The target was a CoA-binding protein from Campylobacterales, possibly a single domain of it: MDTKIFQNIHTIAIIGLSPNQQKDSFKVANFLIQKGFEVIPIYPKEDIILGKKVFRSYTQAHNNHKIDCVVIFRKSEKCFEIAQEIITQTPLPKIVWLQLGITNIYAKKILEDKNIIFVENRCIKIELQKNGIS

The starting design was a 92-residue minibinder: NFSDAERLAILVYNIFAEGYKKLKKMSKEKLIELIKKRLIEKGLPNLKKLFSDEQIEEIIDKAFKIFASDDSNLEKFKQLEKFAAEFLKRVQ

Structure prediction before any mutation:
Amino acid sequence: MDTKIFQNIHTIAIIGLSPNQQKDSFKVANFLIQKGFEVIPIYPKEDIILGKKVFRSYTQAHNNHKIDCVVIFRKSEKCFEIAQEIITQTPLPKIVWLQLGITNIYAKKILEDKNIIFVENRCIKIELQKNGIS
Amino acid sequence: NFSDAERLAILVYNIFAEGYKKLKKMSKEKLIELIKKRLIEKGLPNLKKLFSDEQIEEIIDKAFKIFASDDSNLEKFKQLEKFAAEFLKRVQ
Repeated sequence: MDTKIFQNIHTIAIIGLSPNQQKDSFKVANFLIQKGFEVIPIYPKEDIILGKKVFRSYTQAHNNHKIDCVVIFRKSEKCFEIAQEIITQTPLPKIVWLQLGITNIYAKKILEDKNIIFVENRCIKIELQKNGIS
Repeated sequence: NFSDAERLAILVYNIFAEGYKKLKKMSKEKLIELIKKRLIEKGLPNLKKLFSDEQIEEIIDKAFKIFASDDSNLEKFKQLEKFAAEFLKRVQ
């Protein structure tokens, strides 16, 4: 994958960032922090994850941060409502990324219409490592 | 790539999802103009023959009926896709 899409990406909101260190969402979040990204956790529980304040929705996070990229660790069927929440906010993120095993054609349709880069069924950690960013 | 029916449904969905309450307050003439503008901006392949005002009004009326329902947002989108496919078959 062309890593130029990460130019000017500083703040990454992660929806479904579990506090469980054995979960992929936690491992990916930790990797992104290690690489210098600002990570904003969005999760229904916990006040703090990876030393970061946790928000309960994309809208809540968006009201407090300029979000450049959204990484989603939620069931595929939940992604359309998340996509609709994103497109109703201003400014829009540059990238929406559905993690490995997560796809949603309807989310793709409405997000790409807004000229948002849409990625699905890929691990952002793997894709960044593949392109020699270590 | 998406079909013309899918692209039409996406365009209408995103207009109404973003501003349904504001759209209810607009005149029909302003709504027709808004949709014509967005169709031109998106460059839909078979829409160089733009829809008539009556055809655009049909799209508007259908979208309002769909968005007035208690259906989920996904079901509203699916209803628009079905409508767009049937509509384009009639007016091509």

The structures and effects described here all came from computer models, and none was checked by experiment.

The binder sat against a helical patch of the target. Its Tyr13, Leu74 and Phe77 gathered around the target's Phe80, with Tyr106 and Ile110 extending that hydrophobic surface. Binder Tyr13 and Asn73 hydrogen-bonded to target Gln84, while salt bridges reached the target's Lys109, Asp113 and Lys114. Each mutant was made from the best binder so far, the parent sequence, and compared with it.

## Position 73

Asn73Arg likely made a far poorer binder than the parent sequence. The asparagine had touched target Phe80 and hydrogen-bonded to target Glu81 and Gln84. With arginine, no reliable pose emerged. A positive charge might seem to suit a neighbouring glutamate, but this long side chain perhaps fitted badly.

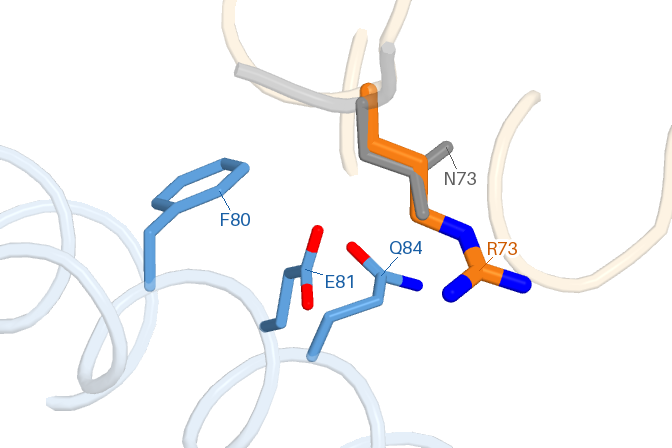
Asn73Arg beside target Phe80, Glu81 and Gln84, with the old side chain gray, the new one orange and target residues blue. These views use one predicted model apiece and draw its polar contacts as dashes; the text counts only contacts that most of the models share.

## Positions 2 and 38

The binder bearing Phe2Ala and Arg38Asn was predicted to underperform badly, and its placement became uncertain. Removing Arg38 relieved a like-charge encounter with target Lys114, but alanine gave up the ring that had lain against target Ile105 and Lys109. Their effects could not be separated.

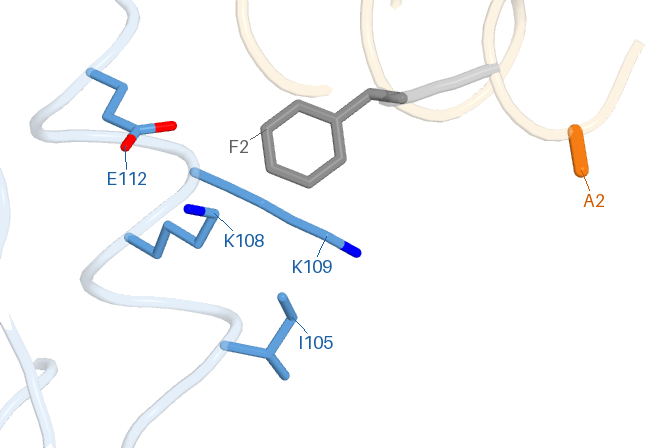
Phe2Ala, overlaid on the earlier pose, near target Ile105, Lys108, Lys109 and Glu112.

## Position 2

For binding, Phe2Tyr presumably made the design superior, and it was carried forward. Tyrosine stayed against target Lys109 but left Ile105, and binder Asn73 gained a backbone hydrogen bond to target Glu81. A more polar ring may have suited this charged edge.

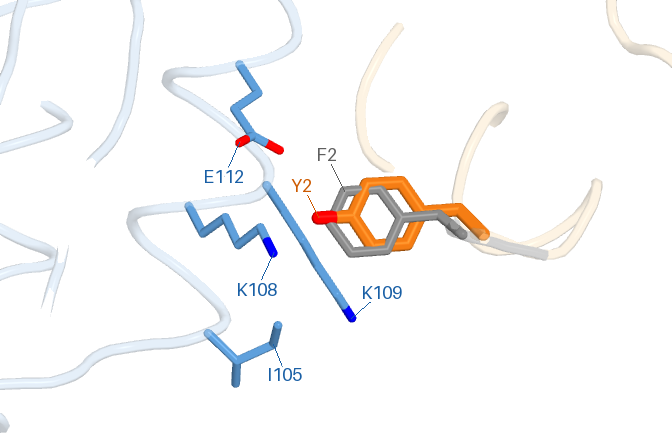
Phe2Tyr near target Ile105, Lys108, Lys109 and Glu112.

## Positions 17 and 73

Next came Ala17Ser with Asn73Trp, and the predicted outcome was a steep decline. Serine, like alanine, only grazed target Gln84, Ile87 and Thr88. Tryptophan lay against target Phe80 and Gln84 but lost the asparagine's hydrogen bonds.

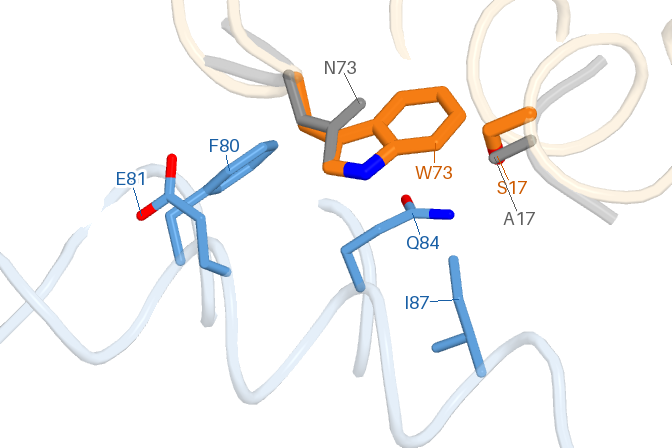
Asn73Trp and Ala17Ser with target Phe80, Glu81, Gln84 and Ile87.

## Positions 13 and 55

With Tyr13Phe and Gln55Asp, binding was expected to weaken sharply. Phenylalanine lacked the hydroxyl that had bonded to target Gln84, and position 55 had made no lasting target contact. The complex could not be modelled confidently, so the cause stayed open.

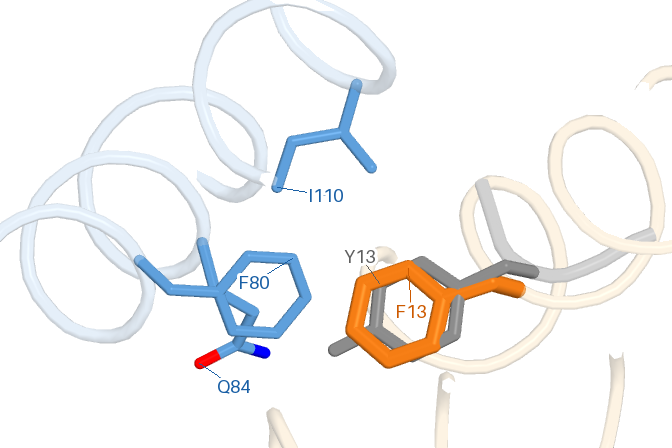
Tyr13Phe among target Phe80, Gln84 and Ile110.

## Position 73 again

Asn73Trp alone likely gave a poorer binder. The hydrogen bonds to target Glu81 and Gln84 went again, and binder Asn14 stopped resting against target Ile110. The drop was milder than with Ala17Ser included, suggesting that serine had added to the cost there.

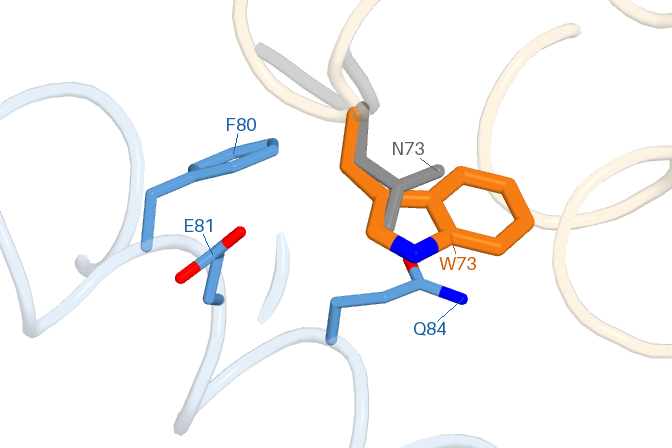
Asn73Trp facing target Phe80, Glu81 and Gln84.

## Positions 18, 77 and 81

The mutant carrying Glu18Lys, Phe77Leu and Glu81Tyr fell far behind the parent sequence in the predictions, with no dependable pose. It removed salt bridges to target Lys114 and Lys109, and shrank a side chain that had spanned target Phe80, Tyr106, Lys109 and Ile110.

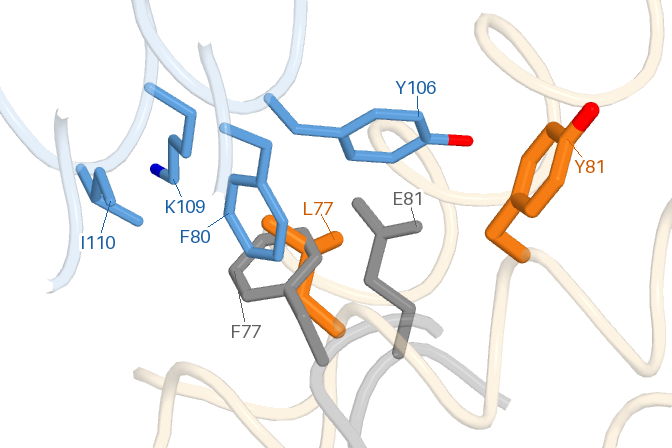
Binder Phe77Leu and Glu81Tyr opposite target Phe80, Tyr106, Lys109 and Ile110.

## Positions 18 and 77

Glu18Met with Phe77Asn presumably left binding greatly inferior, and the model found no convincing arrangement. Methionine could not pair with the charge of target Lys114, and asparagine put a small polar group on the hydrophobic patch. Either could have hurt.

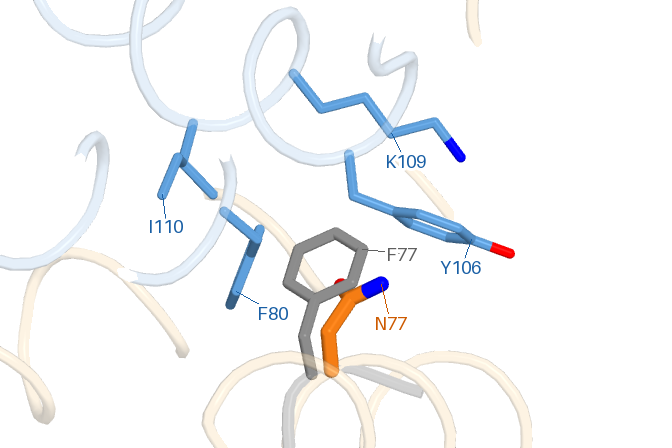
Phe77Asn, superimposed on the earlier pose, with target Phe80, Tyr106, Lys109 and Ile110.

## Positions 72, 77 and 78

Ser72Asn, Phe77Trp and Lys78His came together, and the computed result was a large decline, again without a trustworthy pose. Ser72 had only brushed target Glu81, while Lys78 had leaned on target Tyr106. Tryptophan may have crowded the space Phe77 filled, though it was never tested alone.

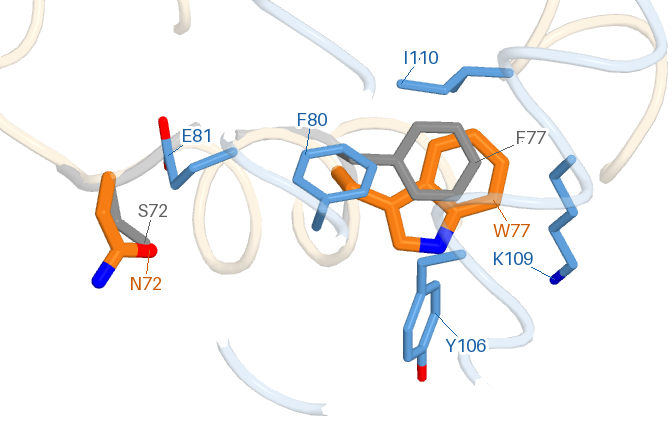
Phe77Trp and Ser72Asn, overlaid on the earlier pose, near target Phe80, Glu81, Tyr106, Lys109 and Ile110.

## Positions 13, 42 and 73

When Tyr13Phe, Lys42His and Asn73Leu were applied, predicted binding weakened greatly and the docking became unreliable. Both hydrogen-bond partners of target Gln84 were gone, as was the lysine that had held target Asp113 by its charge and backbone.

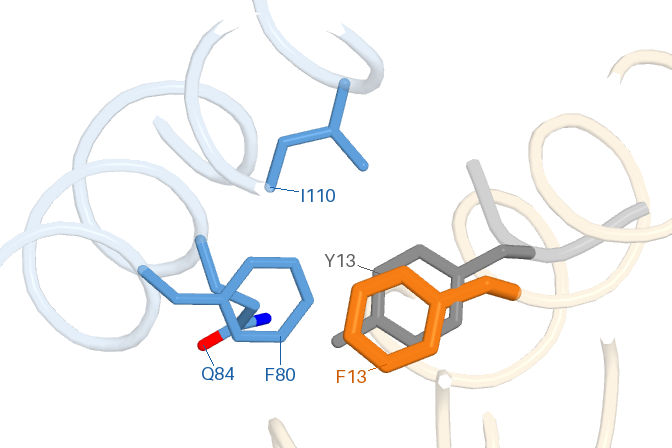
Tyr13Phe with target Phe80, Gln84 and Ile110.

## Positions 14, 17 and 77

Asn14Asp, Ala17Arg and Phe77Leu likely produced a much poorer binder, which the model could not place firmly. Asn14 had hydrogen-bonded to target Asp113 and the Ile110 backbone, where aspartate would bring like charge and no side-chain donor. Added bulk at 17 and the lost ring at 77 were also suspects.

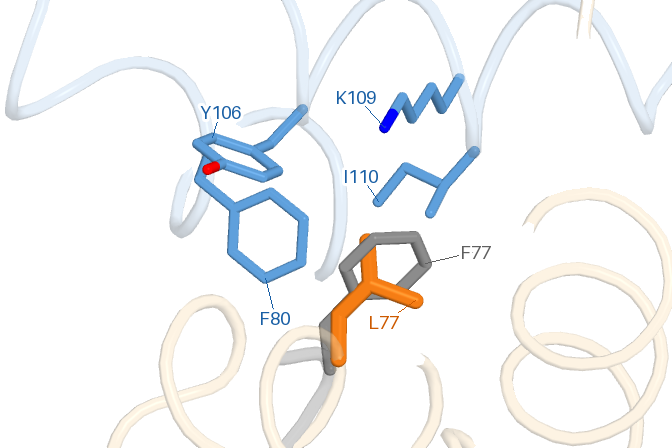
Phe77Leu, set on the earlier pose, beside target Phe80, Tyr106, Lys109 and Ile110.

## Positions 6, 13 and 18

The binder bearing Glu6Phe, Tyr13Phe and Glu18Thr was predicted to do far worse, and its position was unresolved. Along with the tyrosine hydroxyl, it gave up salt bridges to target Lys109 and Lys114, plausibly spoiling the charge match.

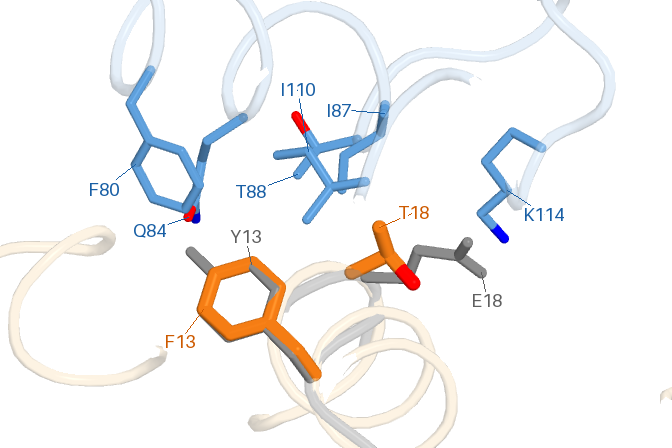
Tyr13Phe and Glu18Thr, overlaid on the earlier pose, with target Phe80, Gln84, Ile87, Thr88, Ile110 and Lys114.

## Positions 13, 17 and 73

Tyr13Phe, Ala17Ser and Asn73Trp together presumably made a superior binder, and all three were kept. Phe13 retained the tyrosine's contacts with target Phe80, Gln84 and Ile110, minus the hydrogen bond. Trp73 now bonded to Gln84 and touched target Phe80 and Glu81. Ser17 settled against target Gln84 and Ile87, and binder Asn14 also reached Ile87.

The same mutant without Tyr13Phe had fared very poorly, so losing that hydroxyl made the difference in this background. Perhaps it freed room around Gln84 for the two new side chains.

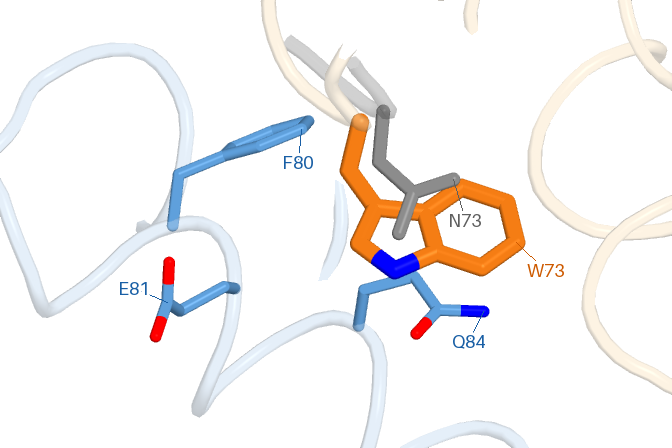
Asn73Trp against target Phe80, Glu81 and Gln84.

## Positions 4 and 48

Then came Asp4Leu with Lys48Ala, a predicted improvement that became the parent sequence. Neither position steadily touched the target, before or after. Binder Glu18 gained closer contact with target Lys114, but the contacts did not explain how. Leucine and alanine both favor helices, so an indirect effect was possible.

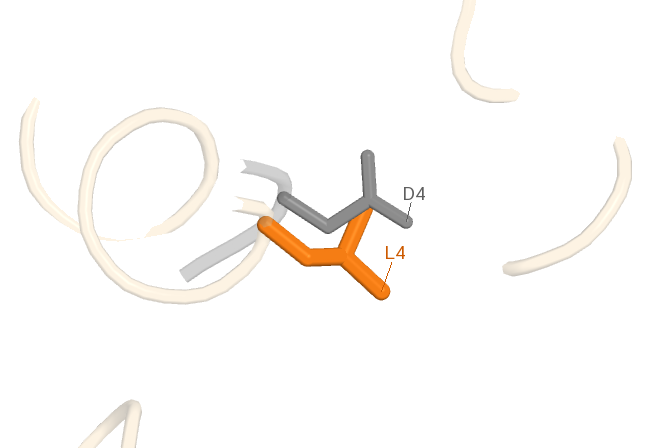
Asp4Leu, with no target residue near enough to appear.

## Positions 6, 14 and 78

With Glu6Gln, Asn14Lys and Lys78Ile, binding was expected to weaken severely. The binder adopted a different pose. Gln6 met target Lys130 instead of Lys109, Lys14 merely skimmed target Asn121, and Ile78 had no lasting partner. The lost salt bridge and Asn14 hydrogen bonds had probably helped fix the original orientation.

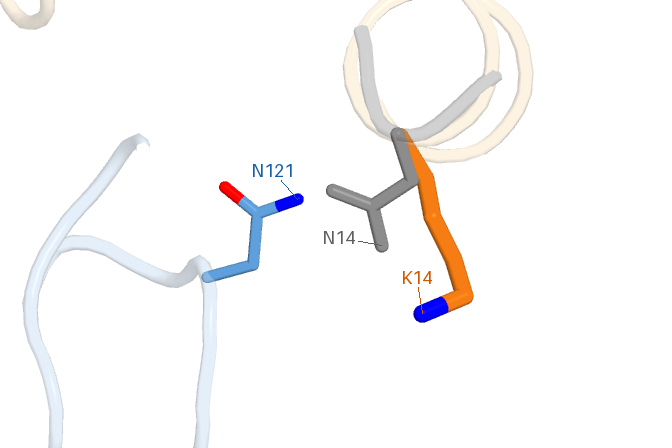
Asn14Lys near target Asn121, with the old binder superimposed on the new pose.

## Position 73 revisited

Trp73Leu likely made a far poorer binder. Leucine still touched target Phe80, Glu81 and Gln84, but binder Ser17 slipped from target Ile87 and binder Glu18 loosened against target Lys114. The large ring seemed to support the wider fit once Phe13 and Ser17 were present.

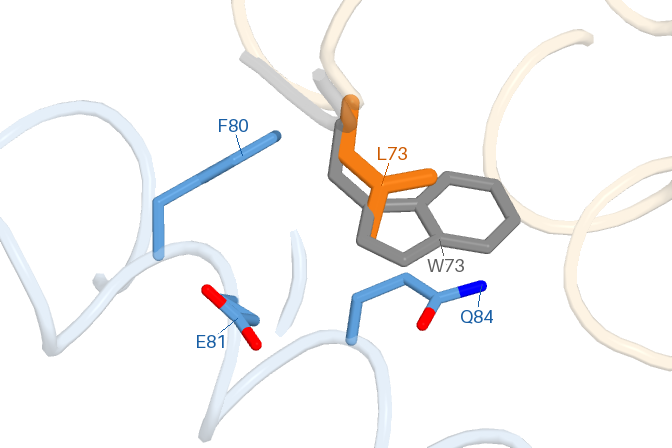
Trp73Leu beside target Phe80, Glu81 and Gln84.

## Position 74

The binder bearing Leu74Lys underperformed in the predictions. Lysine kept target Tyr106 but lost Phe80, while binder Phe77 lost target Ile110 and binder Lys78 lost Tyr106. A flexible, charged side chain apparently covered this hydrophobic spot less well.

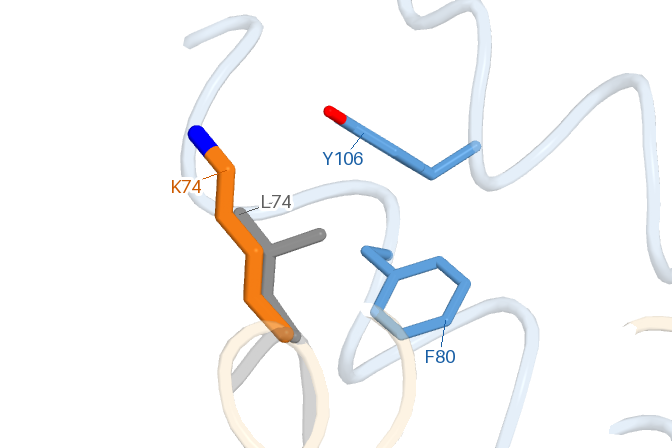
Leu74Lys with target Phe80 and Tyr106.

## What this target wanted

The best design carried Phe2Tyr, Asp4Leu, Tyr13Phe, Ala17Ser, Lys48Ala and Asn73Trp. It was predicted to bind far better than the start, with a confidently modelled interface: NYSLAERLAILVFNIFSEGYKKLKKMSKEKLIELIKKRLIEKGLPNLAKLFSDEQIEEIIDKAFKIFASDDSWLEKFKQLEKFAAEFLKRVQ

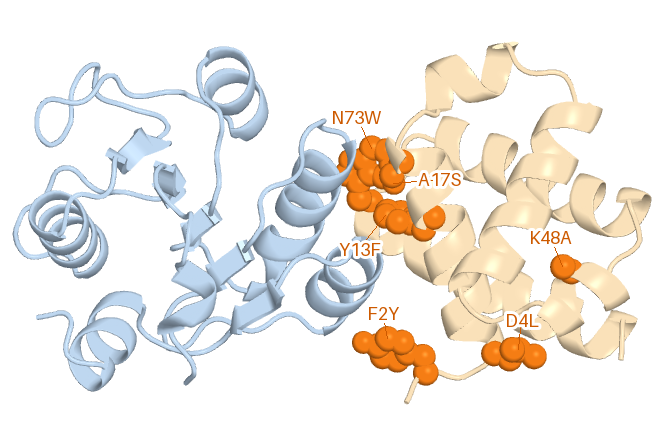
The final complex, with the target pale blue, the binder pale orange and side chains differing from the start as orange spheres.

The predictions favored a hydrophobic centre, with binder Phe13, Trp73, Leu74 and Phe77 covering target Phe80, Tyr106 and Ile110. Phe13, Ser17 and Trp73 worked as a set around target Gln84, whose hydrogen bond finally came from Ser17. At the edge, tyrosine was preferred to phenylalanine at position 2.

They also favored keeping a complementary polar rim: binder Glu6 and Glu81 for target Lys109, Glu18 for target Lys114, and Asn14 and Lys42 for target Asp113. These residues, like Phe77, were only changed in groups, so their individual worth remained uncertain. The changes to avoid, by these models, were arginine or leucine at 73, tryptophan there without its partners, lysine at 74, and combinations that replaced Phe77 or stripped the rim of its salt bridges.